Q: The target is the ribonuclease P protein component of Waddlia chondrophila: MRACFSKQSRLLKKYQFLRVVRYGKRHAGNFLVVESVKNRLNRSRLGITVSRKFGKAVQRNRFKRLIREGFRQLGSLRNSGIDIHVKPRSKAKDVDFEMMRTELSALLKFVLESC

The starting nanobody is: QVQLVESGGGLVQPGGSLRLSCAASGSISSFFLVGWYRQAPGEQRESVASMFSDGSTLYADSVKGRFTISRDNAKNTVALQMNSLKPEDTAVYYCHALRFIGGRAVTYWGQGTQVTVSS

Structure prediction before any mutation:
């Protein structure tokens, strides 16, 4: 199966981000915080916030790429109509890539099962 | 309160096999994720293999095709079958479990078991 990440799969506008962050259900792991809320679309959307305090641009872009890949690889999420926001906790700066990938998968699967 | 106890570590020659086992004191079916991590001297702890409650799995790229995670809910155990072992697999291996309490991921760790692959 090949997953695509398009503009339609992104939280693009400020009010979309704020709706998820303010009114969404919050789920936290050791490294990541995920907020989610149902939308009225036939597709899910992903927003990622990572501040300059997390690291330099290369590290921030690597983080974003990891999150997008995890979202894309969980195919049942694509059409579930959920707006999702992901941000790192401070512990995520120095964590192994595979540990973060595993936690992301657990959080996304939990969000999907809770809908 | 959950306790995880690993067993099955030891010394093995390259190309050999070992089977690790992890016994849980609570019901293993209550975990959203069970898995194995490892840490070599001077290295950060890394994920090796994970199994989610729906039966799906994730493996580190370095172990794909060689390691297999499984669980036995009746015996309340998680296993890691390690085949075609390499010196690079030498590490302390930790059993790991995760469940959600009030929307927060809560993780549990075993004490670790040493695996040594000597060339």
């Amino acid at each position: 199966m090949r997953a695509c990440f398009s503009k339609q799969s992104r939280l693009l506008k400020k009010y979309q981000f704020l709706r998820v962050v303010r009114y969404g259900k919050r789920h936290a792991g050791n490294f990541l915080v995920v907020e989610s809320v149902k939308n009225r679309l036939n597709r899910s959307r992903l927003g990622i916030t990572v501040s300059r305090k997390f690291g330099k641009a290369v590290q921030r872009n690597r983080f974003k790429r990891l999150i997008r890949e995890g979202f894309r690889q969980l195919g049942s999420l694509r059409n579930s109509g959920i707006d999702i926001h992901v941000k790192p906790r401070s512990k995520a700066k120095d964590v192994d890539f595979e540990m973060m990938r595993t936690e992301l998968s657990a959080l996304l699967k939990f969000v999907l099962e809770s809908c | 309160q959950v306790q995880l106890v690993e067993s099955g570590g030891g010394l093995v020659q390259p190309g050999g096999s070992l089977r690790l086992s992890c016994a849980a004191s609570g019901s293993i079916s209550s975990f959203f994720l069970v898995g194995w991590y490892r840490q070599a001297p001077g290295e950060q702890r890394e994920s090796v293999a994970s199994m989610f409650s729906d039966g799906s799995t994730l493996y580190a790229d370095s172990v794909k095709g060689r390691f297999t995670i499984s669980r036995d809910n009746a015996k309340n155990t998680v296993a890691l079958q390690m085949n075609s072992l390499k010196p690079e697999d030498t590490a302390v291996y930790y059993c790991h479990a995760l469940r959600f309490i009030g929307g927060r991921a809560v993780t549990y760790w075993g004490q670790g078991t040493q695996v040594t692959v000597s060339s």

How does it sit?

A: Structures and binding changes alike come from computed predictions, not measurements. Numbering runs sequentially along each chain.

The nanobody lies against a target helix. Its F32, F52 and F100, one from each CDR, cover target residues between S105 and E113, while framework Y37 and W109 touch target M99. In CDR3, G103 and A105 form backbone hydrogen bonds with A28 on a target strand.

Q: Binder F100 rests on target L107 and F110. Is F100Y better, worse or the same?

A: Worse, by prediction. The mutant has no reliable pose, but the added hydroxyl may suit that hydrophobic patch poorly.

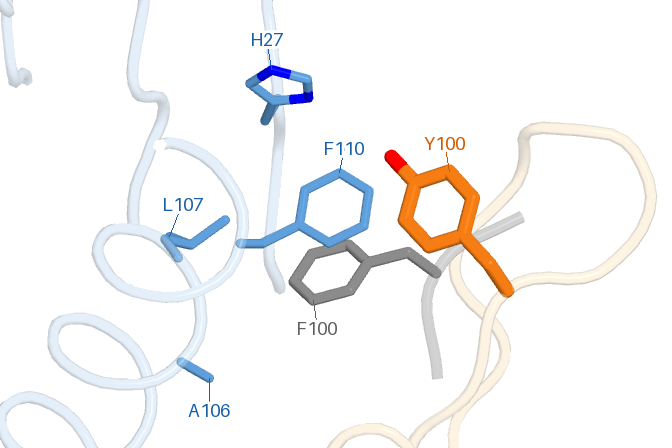
F100Y overlaid on the earlier pose near target H27, A106, L107 and F110, with the old side chain gray, the new one orange and target residues blue. These views use one predicted model apiece and draw its polar contacts as dashes; the text follows the consensus of the predictions, so the two can differ.

Q: In CDR2, D54 forms a salt bridge with target K109 but lies near the like-charged E113. Which way does D54Y move binding?

A: Downward in the prediction, with placement uncertain. Losing the salt bridge probably outweighs any relief from repulsion.

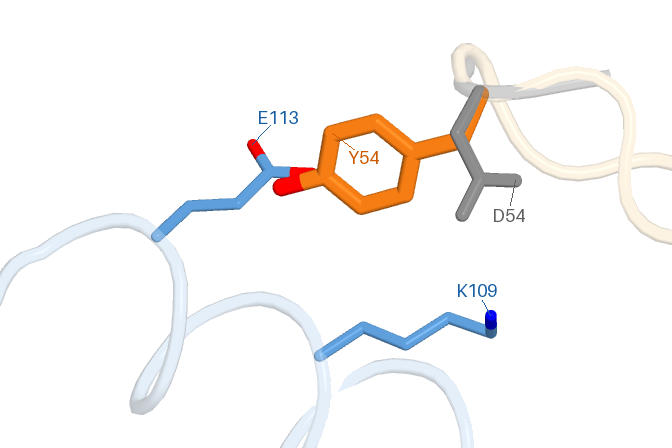
D54Y overlaid on the earlier pose beside target K109 and E113.

Q: How does affinity change when F100S removes the binder's ring from target L107 and F110?

A: Predicted affinity falls, and no dependable pose emerges. Serine is likely too small and polar to cover those side chains.

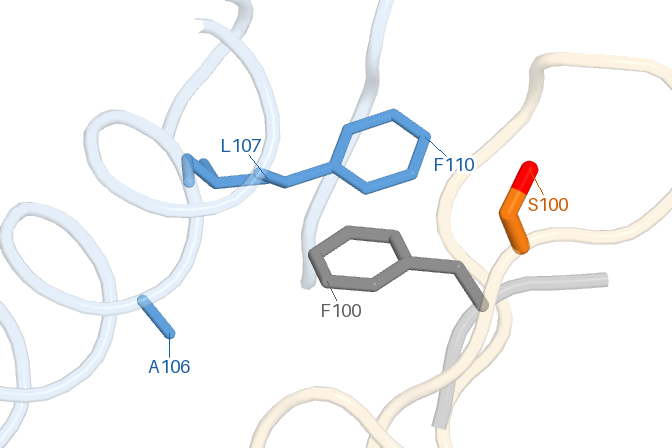
F100S with target A106, L107 and F110.

Q: Is F100L, at that same contact, a gain or a loss?

A: A predicted loss. Its contacts are unresolved, but leucine is also nonpolar, which suggests that the ring's size or flat shape matters.

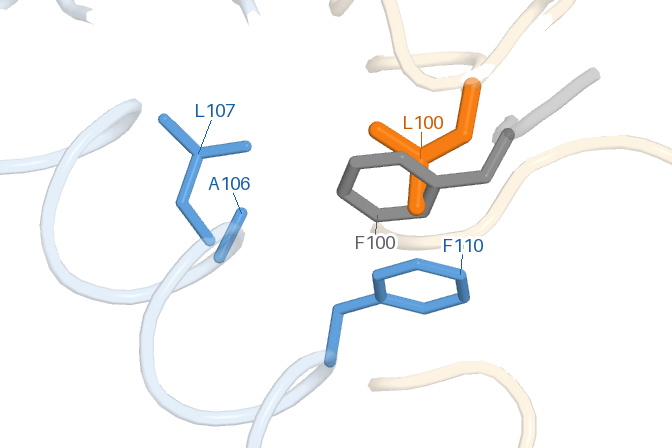
F100L with target A106, L107 and F110.

Q: F32 in CDR1 touches target A106, K109, F110 and E113, and binder D54 pairs with that lysine. Is F32D/D54H a poorer binder?

A: Yes, it is predicted to be poorer, with no settled pose. It puts an acid near target E113 and removes the salt bridge's negative partner; either could hurt. The starting sequence remains the working design.

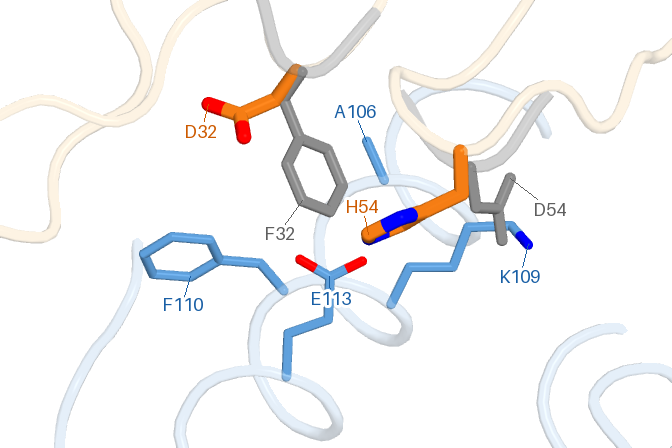
F32D/D54H overlaid on the earlier pose near target A106, K109, F110 and E113.

Q: L98 in CDR3 makes no consistent target contact. How does L98I compare?

A: It is predicted to bind better and becomes the working design. I98 packs against target A106, as binder F100 now does too. Binder Y37 gains hydrogen bonds to target T102 and the backbone of E98. Meanwhile, binder S47 loses its contacts with those two residues, and binder F52 leaves target A106.

Isoleucine branches closer to the backbone than leucine does, which may fit the small alanine better and shift how the nanobody sits along the helix.

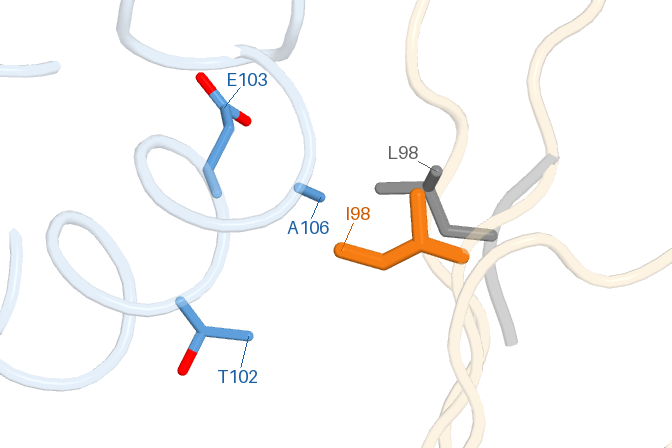
L98I with target T102, E103 and A106.

Q: The backbones of binder G103 and A105 now hydrogen-bond to target H27 and A28, respectively. Where does G103W/A105I take binding?

A: Sharply downward, as modelled, without a trustworthy pose. The large ring or the branched side chain might obstruct the close approach that backbone pairing needs, though neither substitution is tested alone.

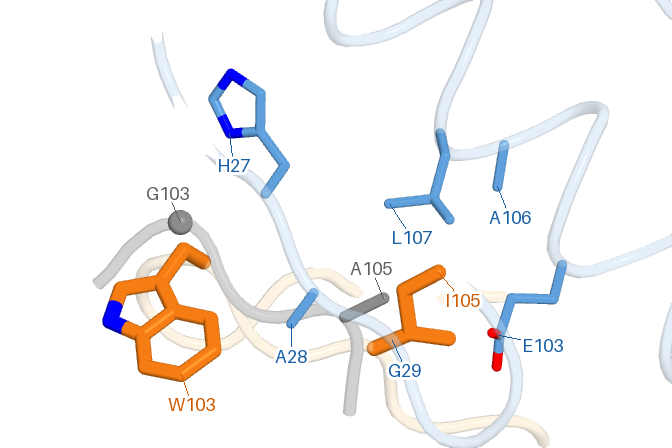
G103W/A105I with target H27, A28, G29, E103, A106 and L107.

Q: S53 in CDR2 grazes target E113, and binder I98 meets target A106. What does S53D/I98F do to affinity?

A: Predicted affinity falls steeply, and the arrangement is uncertain. Aspartate could repel target E113, while phenylalanine could crowd the helix; their effects cannot be separated.

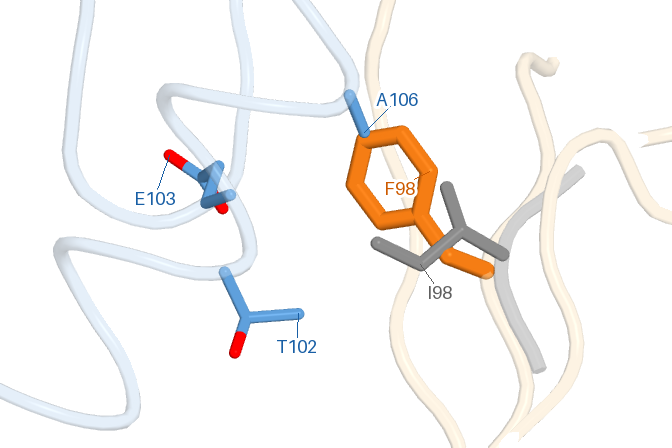
I98F with target T102, E103 and A106.

Q: Binder F100 currently covers target A106, L107 and F110. Is F100K a gain or a loss?

A: A large predicted loss. The mutant cannot be placed reliably, but burying a charge among nonpolar residues is presumably costly.

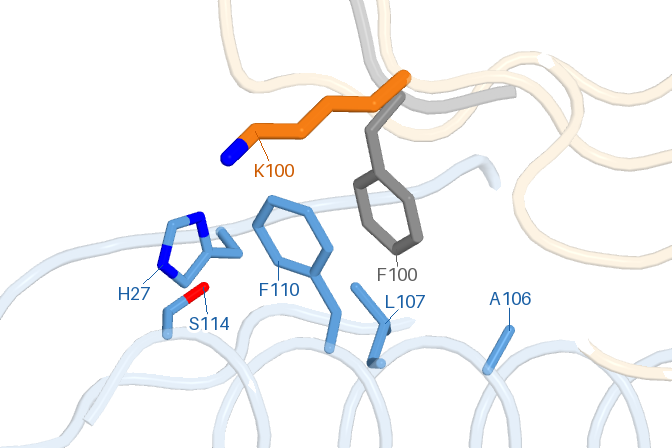
F100K overlaid on the earlier pose near target H27, A106, L107, F110 and S114.

Q: F32E/I98L replaces the ring against target A106, K109, F110 and E113, along with the isoleucine against A106. Is it poorer than the working design?

A: Yes, far poorer by prediction, with no clear pose. It reverses the helpful L98I and trades aromatic packing for a negative charge near target E113. Both plausibly contribute.

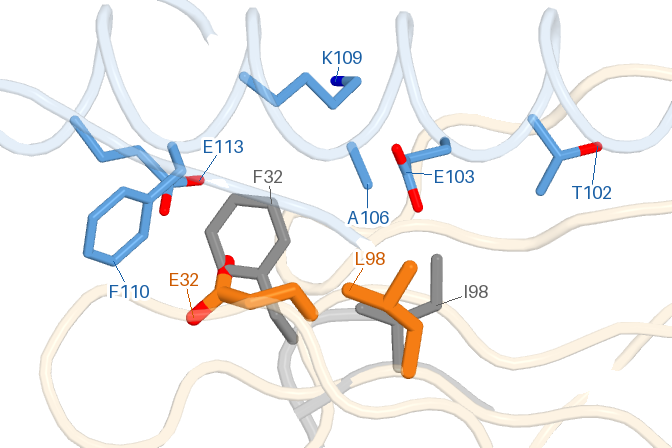
F32E/I98L with target T102, E103, A106, K109, F110 and E113.

Q: Binder F32 and F100 both touch target A106 and F110. Is F32I/F100W better, worse or the same?

A: Much worse in the prediction, and its contacts are uncertain. Both positions stay hydrophobic, so shape may be the problem at either or both.

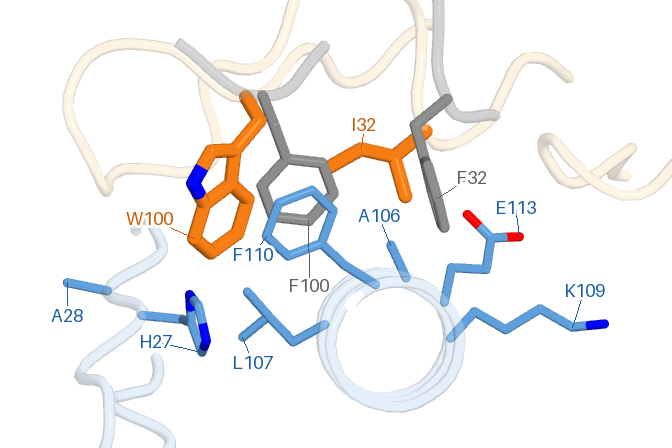
F32I/F100W with target H27, A28, A106, L107, K109, F110 and E113.

Q: Binder A105 pairs backbone to backbone with target A28. In what direction does A105E move binding?

A: Far downward, as computed. Glutamate has the same backbone groups, so its length or charge is the likely cause, although there is no firm pose to show how.

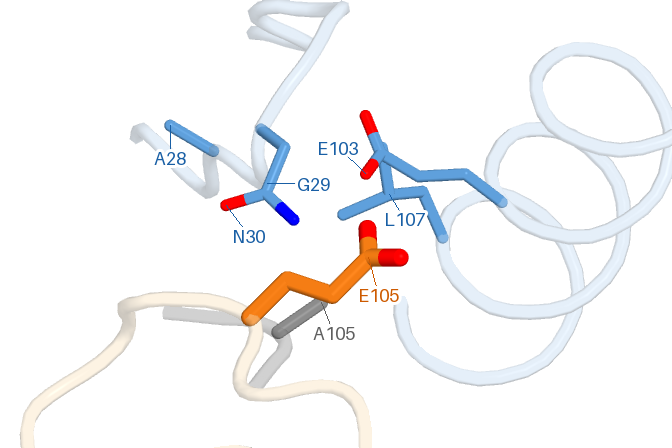
A105E overlaid on the earlier pose near target A28, G29, N30, E103 and L107.

Q: V34 in CDR1 has no lasting target contact, while binder G103 bonds through its backbone to target H27. Describe the effect of V34M/G103Q.

A: Predicted affinity rises, and both substitutions join the working design. Q103 packs against target H27, hydrogen-bonds to it, and pairs with the backbone of target A28. M34 still lacks a consistent target contact.

Glutamine's reach and polar amide plausibly suit the histidine, but methionine could help indirectly, so neither gets sole credit.

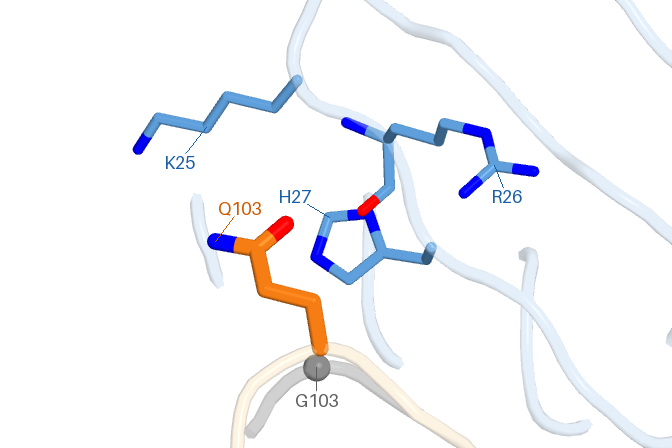
G103Q with target K25, R26 and H27.

Q: Binder F52 lies against target S105 and K109, and binder F100 against target A106, L107 and F110. Is F52T/F100L a gain or a loss?

A: A heavy predicted loss, leaving the pose in doubt. Both rings give way to smaller side chains that probably cover less of the helix. F100L alone is unfavorable in the starting design, but the share due to F52T is unknown.

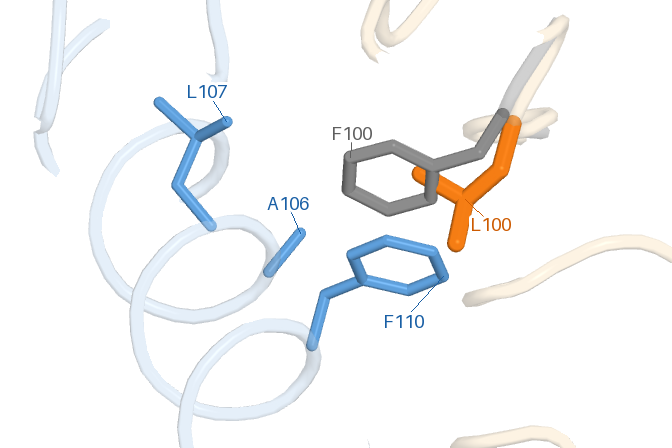
F100L overlaid on the earlier pose near target A106, L107 and F110.

Q: Y59 in CDR2 starts out with a backbone hydrogen bond to target R101, but has no stable contact in the working design. Is Y59K a poorer binder?

A: No, it is predicted to be a better one, and it is carried forward. K59 has no regular partner on the target either, and binder H96 stops packing against target T102. The contacts do not explain this improvement.

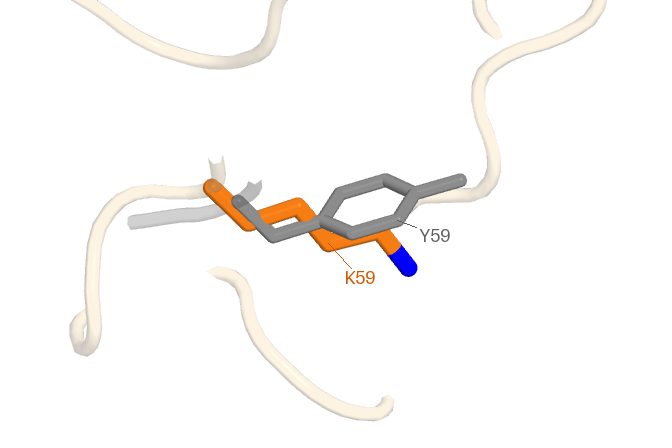
Y59K, with no target residue close enough to be drawn.

Q: Binder I98 touches target A106, and binder F100 touches target L107 and F110. Is I98Y/F100M better, worse or the same?

A: Far worse, as modelled. Y98 packs against target E103 and hydrogen-bonds to it, while M100 meets target H27 and F110. Binder Y37 loses its hydrogen bond to the backbone of target E98. The new contacts apparently fail to make up for the old ones, though neither substitution can be blamed alone.

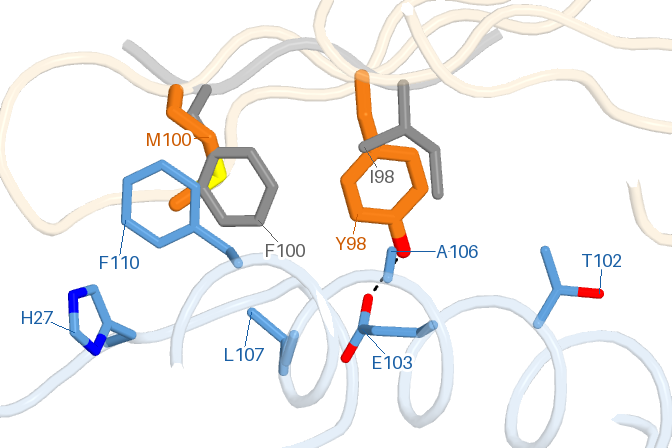
I98Y/F100M with target H27, T102, E103, A106, L107 and F110.

Q: Which design comes out best overall?

A: V34M/Y59K/L98I/G103Q, which has a confidently modelled interface and is predicted to bind far better than the start: QVQLVESGGGLVQPGGSLRLSCAASGSISSFFLMGWYRQAPGEQRESVASMFSDGSTLKADSVKGRFTISRDNAKNTVALQMNSLKPEDTAVYYCHAIRFIGQRAVTYWGQGTQVTVSS

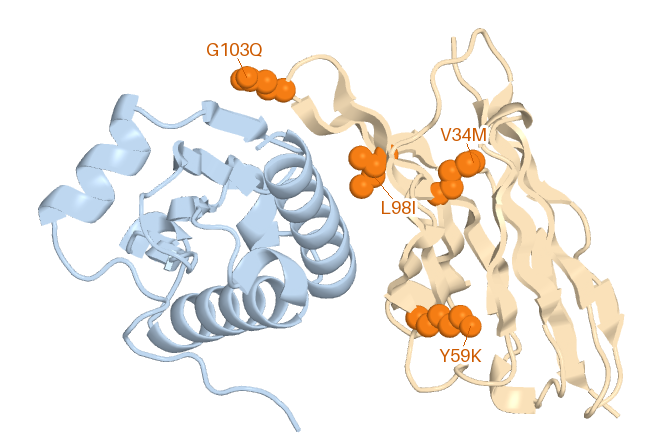
The whole final complex, target pale blue and binder pale orange, with the V34M/Y59K/L98I/G103Q side chains as orange spheres.

Q: What does this target want from a binder?

A: The predictions favor closely fitted nonpolar side chains along its helix: phenylalanines at binder positions 32, 52 and 100, and isoleucine at 98 against target A106. The evidence is clearest at 98 and 100, where single substitutions isolate the effect.

Around that core, binder D54 and S56 engage target K109, binder Y37 hydrogen-bonds to target E98 and T102, and binder W109 covers target M99. At the strand, the favored design pairs the backbones of Q103 and a small A105 with target A28. Binder M34 and K59 accompany predicted gains without steady target contacts.

The predictions argue against replacing binder F100, losing the D54 salt bridge or putting glutamate at 105. Less certainly, because they appear only in double mutants, they also disfavor aromatic rings at binder positions 98 and 103, and acids at 32 and 53, near target E113.